# Editing a minibinder against a Rieske domain

The binder in this study covered a surface of short strands and loops on a Rieske 2Fe-2S domain-containing protein from a Gammaproteobacteria bacterium. That surface combined arginine side chains, exposed backbone and a few nonpolar residues. The binder, 85 residues long, met it with three helices and a loop.

Target sequence: MNSVPEVIHEPLALNSTKVIELEGESLLLCNSGGAHFAIRNQCTHQNSPLAGGRVRNGFISCPLHGVRFDLRTGEPRGALTRIPVETYAVRDKDGMIVISN

Starting binder: MSDEEVLDFIDDNEDYLERRYGLNMAEVSLVNSYVFVRRRNPDLSREEIFEIIAEALREPGEPASESPERMARRALEVAEELRRR

Here is the predicted structure of the unmutated complex.
């Protein structure tokens, strides 16, 4: 049986996050302004989790030093890292959020 | 302003901060980092937070700031001014 691994999740509250797992990887599902995004749950500055980070205006801030990443691209903003965080595909299907590679 | 309000202000007013305080993009981001660390670590002094930010700028594998101490000090100064608003 061949299938593309997915996670299906209910929509999140506005500007909130939730840790999910896909194929043993820890991901962070984020709602920013009503749009959902999925990124690796690991800040590229010091490899700390992004869970608990602040979401605003399409960015997430790492809880450790506030390093901000663009949720659409994974690109960092500012001087503390130049390494993007990995992003994952997110789509809306029948009122649910579907996350995959 | 509260720390949460200062963080919102920074996110919404980066161009203003560059003009008003003579900051470049990296420095505005450090003001944000200072406030974030302050909010999450209420028992740390201003100097302790300054050292955390300055050390983060010196870390291997990232472009070294020409003057981490100057940039970190500036971030502290602007963050404290924004708090007083």
């Amino acid at each position: 049986m061949n299938s593309v691994p997915e996670v299906i999740h209910e929509p999140l509250a506005l500007n909130s996050t939730k840790v999910i797992e896909l194929e043993g990887e820890s991901l962070l599902l984020c709602n920013s302004g009503g749009a959902h995004f999925a990124i690796r749950n690991q800040c590229t500055h010091q490899n700390s989790p992004l869970a608990g980070g602040r979401v605003r205006n399409g960015f997430i801030s790492c809880p450790l030093h506030g390093v901000r990443f663009d949720l659409r691209t994974g690109e960092p903003r500012g001087a503390l890292t130049r390494i993007p965080v990995e992003t994952y595909a997110v789509r809306d299907k029948d009122g649910m959020i579907v996350i995959s590679n | 302003m509260s720390d949460e309000e200062v963080l919102d202000f920074i996110d919404d007013n980066e161009d203003y901060l560059e003009r008003r305080y003579g900051l470049n993009m990296a420095e505005v981001s450090l003001v944000n980092s200072y406030v974030f660390v302050r909010r999450r670590n209420p028992d740390l002094s201003r100097e302790e937070i300054f050292e955390i930010i300055a050390e983060a700028l010196r870390e291997p594998g990232e472009p070294a700031s020409e003057s981490p101490e100057r940039m970190a000090r500036r971030a502290l100064e602007v963050a404290e001014e924004l708090r007083r608003r």

Nothing was measured in a lab: the structures and the effect of every edit were computed by a predictive model. Each design was built on the best one so far, called the baseline, and compared with it.

## Design 1: Asn32Phe

Asn32Phe, in the binder's second helix, was computed to be favorable. Asparagine had donated a hydrogen bond to the backbone of target Gly66. Phenylalanine gave that up and lay against Gly66, Ser61, Arg54 and Arg68. Arginine offers a flat guanidinium group and a hydrocarbon stem, both good partners for an aromatic ring, which may explain the gain. The edit entered the baseline.

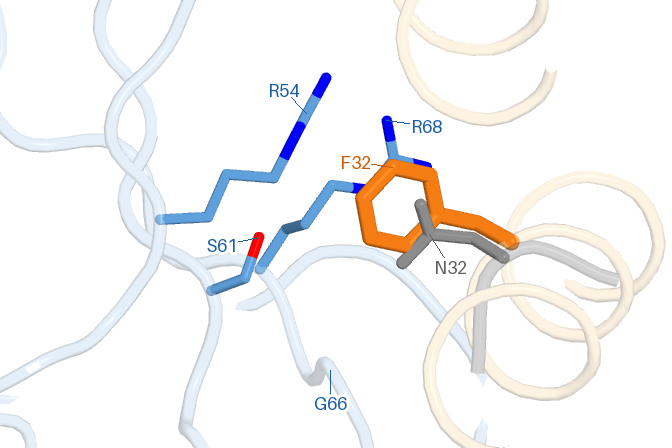
Asn32Phe with target Arg54, Ser61, Gly66 and Arg68; in the close-ups the old side chain is gray, the new one orange and the target blue. These views use one predicted model apiece and draw its polar contacts as dashes; the discussion ignores those that don't recur across predictions.

## Design 2: Ala26Asp

With Ala26Asp, also in the second helix, the modelled interaction got much stronger. Alanine had only grazed target Gly78 and Ala79. Aspartate rested against both and formed a salt bridge with Arg82, so the likely benefit was a closer fit combined with charge pairing. Asp26 was carried forward.

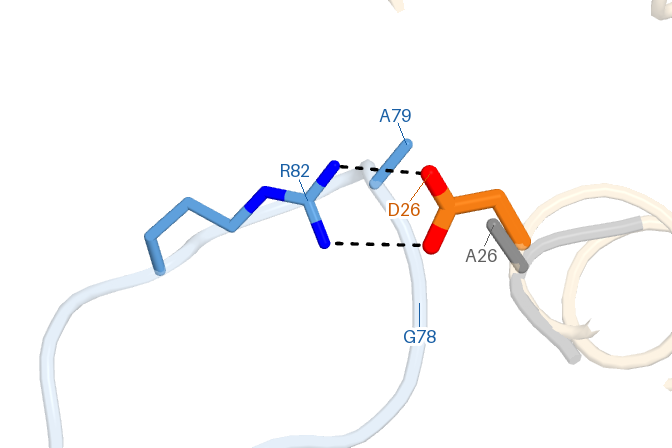
Ala26Asp beside target Gly78, Ala79 and Arg82.

## Design 3: Asp11Glu

Asp11Glu, in the first helix, was predicted to make no appreciable difference. Aspartate had paired with target Arg54 and Arg68, whereas the longer glutamate paired with Arg54 and Arg56. Both leaned on Arg56. The acid apparently just exchanged one arginine for another, and the baseline kept Asp11.

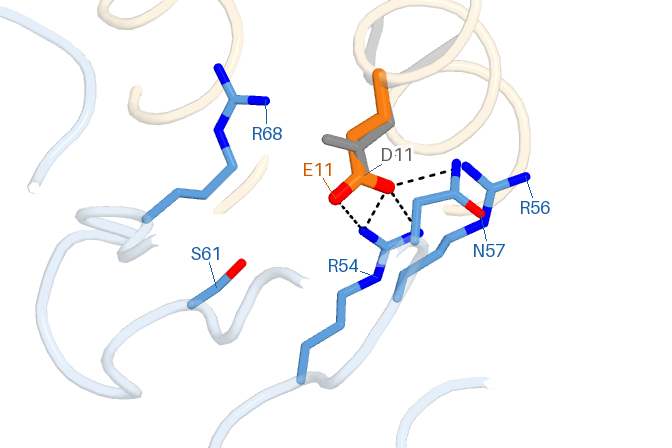
Asp11Glu among target Arg54, Arg56, Asn57, Ser61 and Arg68.

## Design 4: Ser33Asn

Ser33Asn, in the second helix, gave a better predicted binder. Serine had hydrogen-bonded to the backbone of target His65. Asparagine kept that bond, reached the Gly66 backbone too, and touched Leu80. Its longer amide side chain seemed well matched to this exposed main chain, and it joined the baseline.

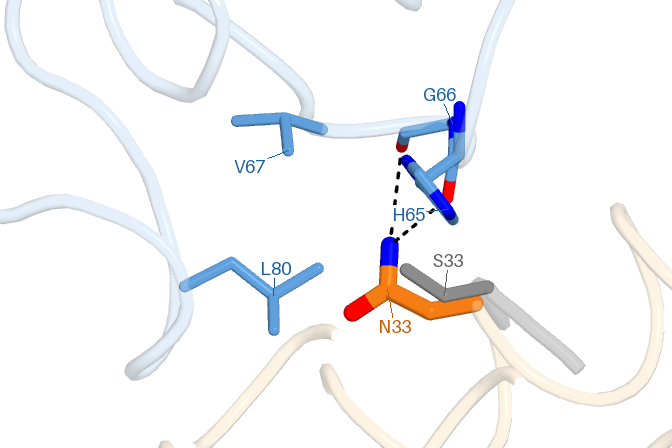
Ser33Asn with target His65, Gly66, Val67 and Leu80.

## Design 5: Asn24Ser

The loop edit Asn24Ser was computed to be neutral. Neither side chain made lasting contact with the target, so the interface had little to gain or lose. The edit was not kept.

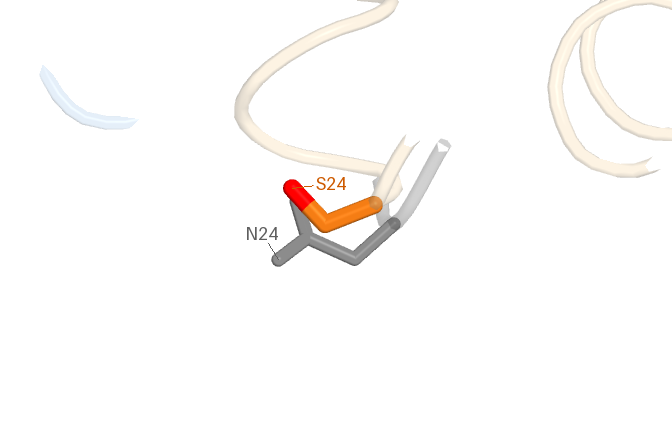
Asn24Ser, with no target residue near enough to be drawn.

## Design 6: Asp11Glu

Asp11Glu, tried on the baseline that now held Asn33, was again predicted to be tolerated without benefit. Here aspartate had bridged to target Arg54, Arg56 and Arg68, and glutamate retained Arg54 and Arg56. The exact set of partners seemed to matter little, and Asp11 stayed.

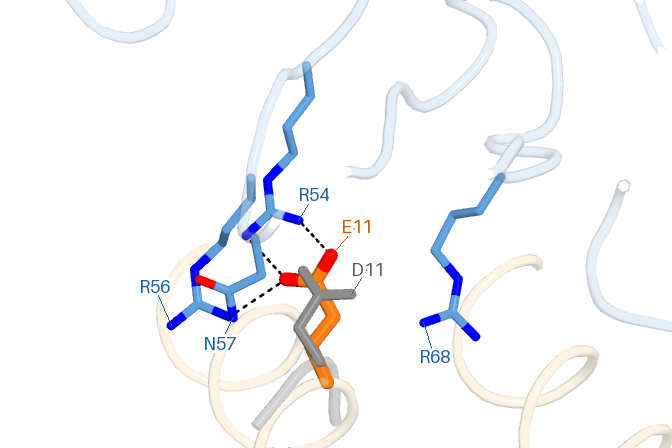
Asp11Glu near target Arg54, Arg56, Asn57 and Arg68.

## Design 7: Asp26Ala, Phe32Arg and Glu62Tyr

Together, Asp26Ala, Phe32Arg and the loop edit Glu62Tyr made a far poorer predicted binder. Ala26 lost the salt bridge to target Arg82. Arg32 hydrogen-bonded to Ser61 and the Gly66 backbone but brought positive charge close to Arg54 and Arg68. Tyr62, replacing a glutamate with no stable contact, bonded to the Ala79 backbone and lay along Ala79, Leu80 and Thr81. Binder Ala56 also lost its contacts with target His45 and His65. Lost attraction and added repulsion were plausible causes, though their shares could not be separated. All three edits were discarded.

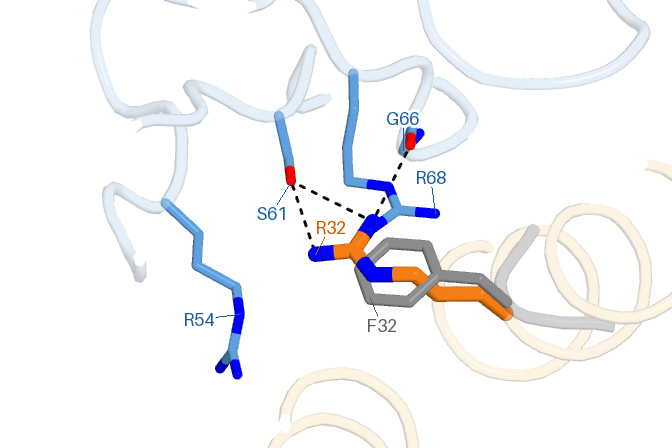
Phe32Arg with target Arg54, Ser61, Gly66 and Arg68.

## Design 8: Asn33Leu

Asn33Leu was predicted to be severely damaging. Leucine resembles asparagine in size and still touched target His65 and Leu80, but it could not hydrogen-bond to the His65 and Gly66 backbone. Elsewhere, binder Asp26 lost its bridge to Arg82 and binder Arg40 its bond to the Pro63 backbone, despite new packing by the binder's Met25 and Phe32. The amide may therefore have helped seat the whole helix. Asn33 was retained.

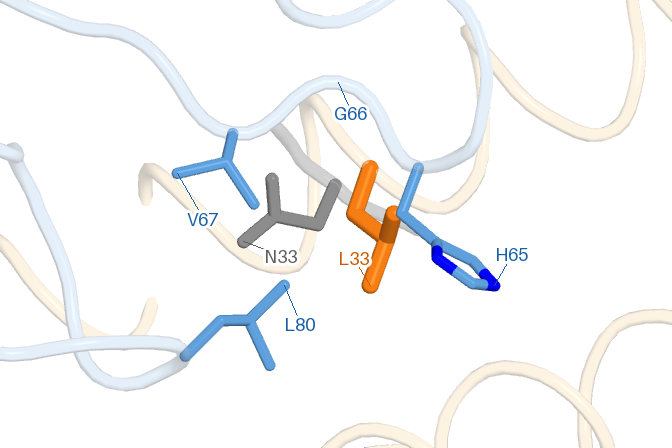
Asn33Leu beside target His65, Gly66, Val67 and Leu80.

## Design 9: Asp26Ala

On its own, Asp26Ala weakened the modelled interaction. The bridge to target Arg82 disappeared, and contact with Gly78 and Ala79 became marginal. The loss was smaller than in design 7, suggesting that the other edits there had added a net cost. The baseline kept Asp26.

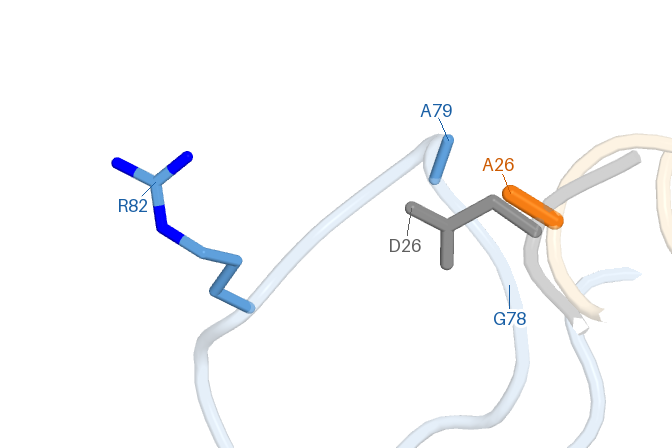
Asp26Ala with target Gly78, Ala79 and Arg82.

## Design 10: Asp11Tyr

Asp11Tyr was computed to be unfavorable. The ring lay against target Arg56 and Arg68, but the salt bridges to those residues and Arg54 were gone. Smaller contacts shifted elsewhere, including the loss of binder Ala56 against target His65. Since glutamate had been tolerated here, negative charge looked like the useful property. Tyr11 was dropped.

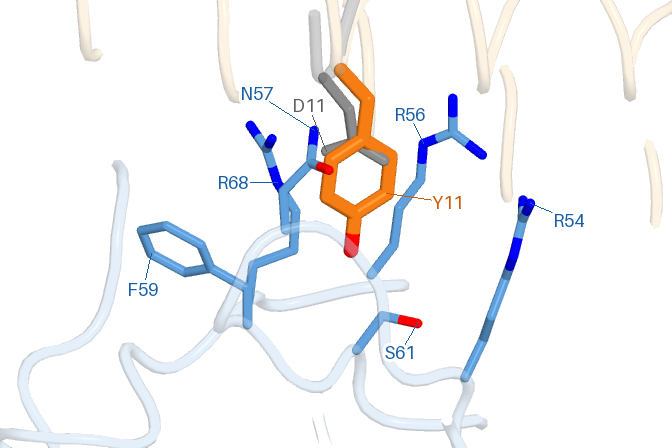
Asp11Tyr among target Arg54, Arg56, Asn57, Phe59, Ser61 and Arg68.

## Design 11: Glu59Asp

Glu59Asp, in the third helix, left predicted binding essentially unchanged. Glutamate had held no persistent contact. Aspartate hydrogen-bonded to target Gln46, and binder Arg40 settled against Pro63. Such additions need not pay, perhaps because an exposed hydrogen bond merely replaces one with water. The edit was not adopted.

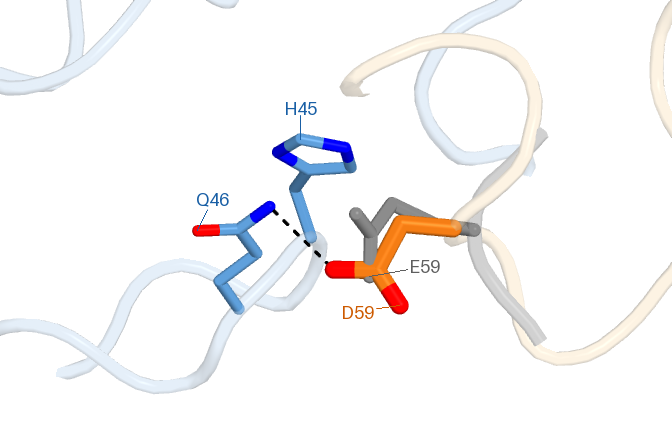
Glu59Asp near target His45 and Gln46.

## Design 12: Glu14Trp

The modelled interaction got much weaker with Glu14Trp, in the first helix. Glutamate had formed salt bridges with target Arg68 and Arg77. Tryptophan lay against the same arginines, and binder Ser29 gained a bond to the Arg77 backbone, but neither apparently replaced the charge pairing. Glu14 remained.

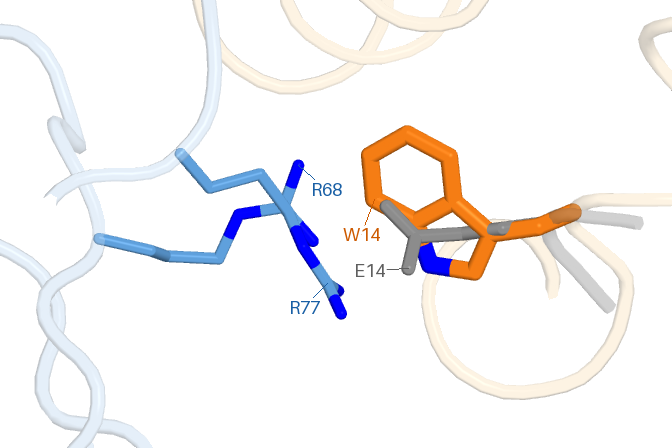
Glu14Trp with target Arg68 and Arg77.

## Design 13: Glu14Asn, Phe32Gln and Arg39His

The combination of Glu14Asn, Phe32Gln and the second-helix edit Arg39His was computed to be strongly unfavorable. Asn14 offered only a hydrogen bond to target Arg77 in place of the salt bridges. Gln32 touched Arg68 but lost the ring's contact with Arg54 and Gly66. His39 removed a positive charge from beside Arg54 and made no lasting contact, while binder Glu4 lost its bridge to that arginine. Earlier designs pointed toward positions 14 and 32, but no edit was isolated here, and none was kept.

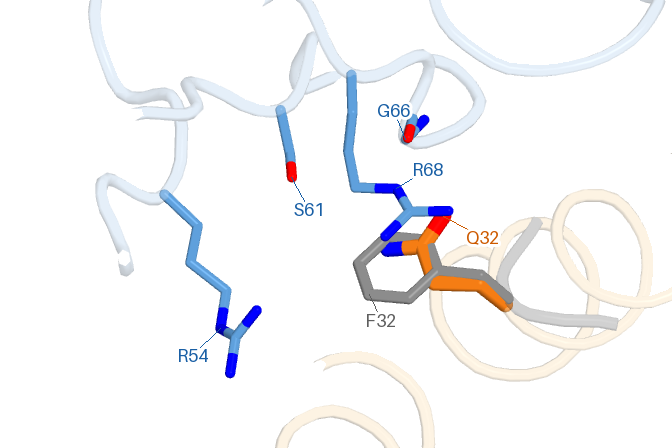
Phe32Gln beside target Arg54, Ser61, Gly66 and Arg68.

## Design 14: Asp26Gly

Asp26Gly yielded a poorer predicted binder. Like alanine, glycine only brushed target Gly78 and Ala79 and offered Arg82 no charge. Glycine also tends to destabilize helices, but the similar result with alanine suggested that the missing aspartate was the main cause. The baseline stood.

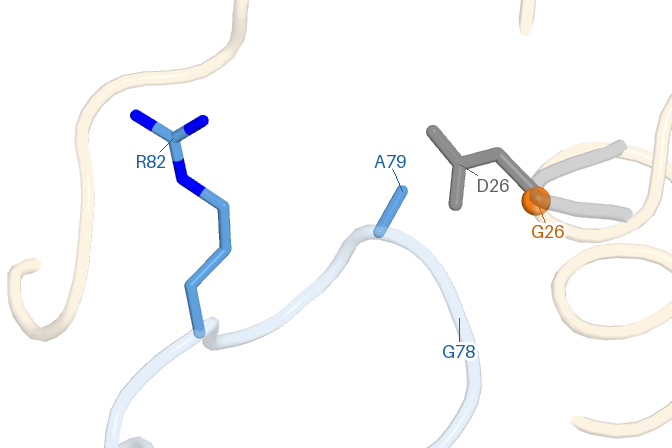
Asp26Gly near target Gly78, Ala79 and Arg82.

## Design 15: Asp8Gly

Asp8Gly, in the first helix, was predicted to be tolerated, with no real change. Aspartate had bridged to target Arg54 and Arg56 and rested on Arg56, while glycine scarcely reached either. Neighboring binder acids, including Asp11, served the same arginines and may have made Asp8 redundant. With nothing gained, the edit was set aside.

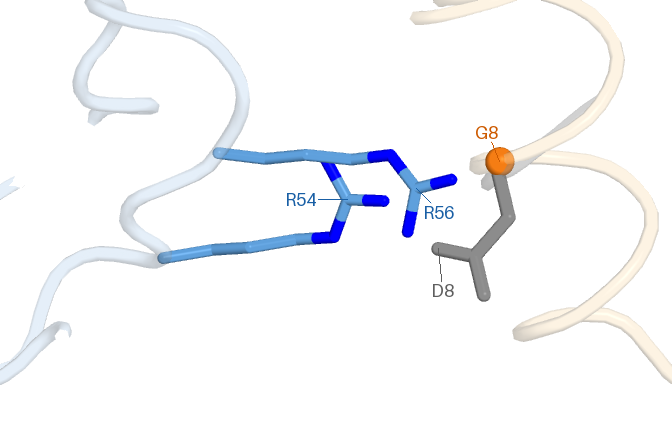
Asp8Gly with target Arg54 and Arg56.

## Design 16: Arg39Trp

For Arg39Trp, the computed effect was negligible. Binder Arg39 had sat near the like charge of target Arg54, which tryptophan only skimmed. Binder Glu4 lost its bridge to Arg54, so relief of repulsion may have been offset, or both effects may have been minor. Arg39 stayed.

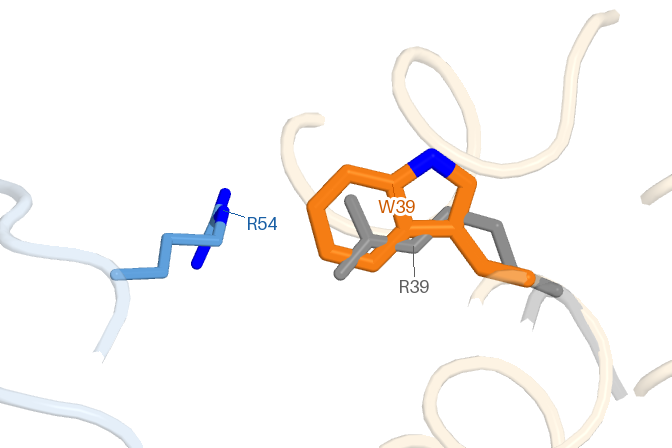
Arg39Trp beside target Arg54.

## Design 17: Asp12Val, Glu14Tyr and Leu30Trp

Asp12Val and Glu14Tyr in the first helix, with Leu30Trp in the second, were predicted to be highly damaging. Val12 touched target Asn57 but gave up a hydrogen bond to it and a salt bridge to Arg56. Tyr14 lay against Arg68 and Arg77 and hydrogen-bonded to Arg68, without any charge pairing. Trp30 lost leucine's faint contact with Leu80, and several neighboring contacts shifted. Removing acids from this basic surface was a likely cause, although blame could not be assigned to one edit. The set was rejected.

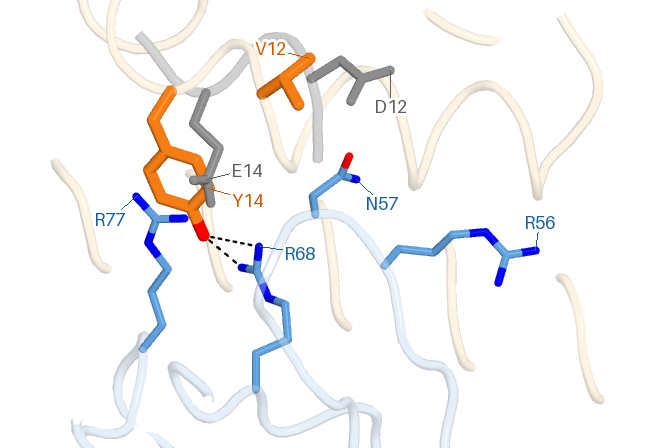
Glu14Tyr and Asp12Val with target Arg56, Asn57, Arg68 and Arg77.

## Design 18: Asp11Glu, Glu62Tyr and Ala64Leu

Asp11Glu, with the loop edits Glu62Tyr and Ala64Leu, was predicted to be advantageous. Glu11 kept the bridges to target Arg54 and Arg56 but not Arg68. Neither loop position had held a stable contact in the baseline; now Tyr62 lay against Thr81 and Arg82, and Leu64 grazed Ala79. Because Asp11Glu alone had been neutral, the gain probably came from the loop, though neither loop edit was tested singly. All three entered the baseline.

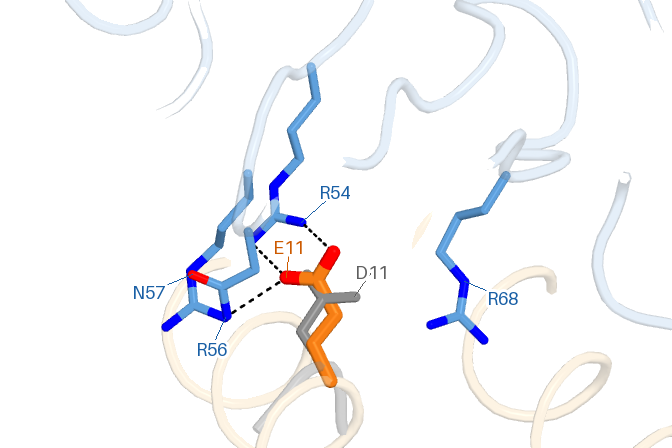
Asp11Glu among target Arg54, Arg56, Asn57 and Arg68.

## Design 19: Glu14Tyr, Asn33Ser and Ala56Ser

Glu14Tyr, Asn33Ser and the third-helix edit Ala56Ser produced a much poorer predicted binder. Tyr14 again traded salt bridges with target Arg68 and Arg77 for packing and a hydrogen bond. Ser33 held the His65 backbone but lost Gly66 and Leu80. Ser56 lacked alanine's backbone bond to His45 and its snug contact with His65. Each change could have contributed, and extra packing elsewhere did not compensate. The baseline was unchanged.

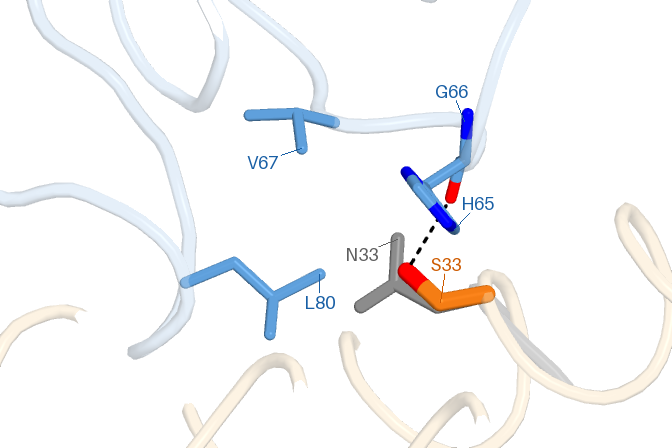
Asn33Ser with target His65, Gly66, Val67 and Leu80.

## The final design

Design 18 was the best overall, carrying Asp11Glu, Ala26Asp, Asn32Phe, Ser33Asn, Glu62Tyr and Ala64Leu. It was a far better predicted binder than the start, and its interface was modelled with confidence.

Final binder: MSDEEVLDFIEDNEDYLERRYGLNMDEVSLVFNYVFVRRRNPDLSREEIFEIIAEALREPGYPLSESPERMARRALEVAEELRRR

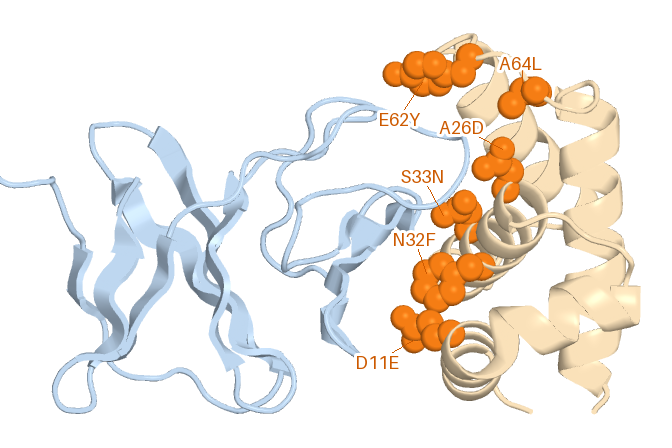
The final complex, with the target pale blue, the binder pale orange and side chains that differ from the start as orange spheres.

## What this target wanted from a binder

The predictions favored acids facing the target's arginines: glutamate at binder position 14 for Arg68 and Arg77, aspartate at 26 for Arg82, and either acid at 11 for Arg54 and Arg56. Not every salt bridge counted equally, since Asp8 could be removed without predicted cost.

In the second helix, they favored phenylalanine at 32, against target Arg68, and asparagine at 33, bonding to the His65 and Gly66 backbone. Binder Phe36, Val37 and Leu57 supplied further packing but were never varied. Tyrosine at 62 and leucine at 64 were favored only as part of a combined change.

The predictions argued against aromatic rings in place of the acids at 11 and 14, alanine or glycine at 26, and leucine at 33. Arginine or glutamine at 32 also appeared unsuitable, though only in combined edits. On this surface, an aromatic ring appeared to help where it added packing and to hurt where it displaced an important acid.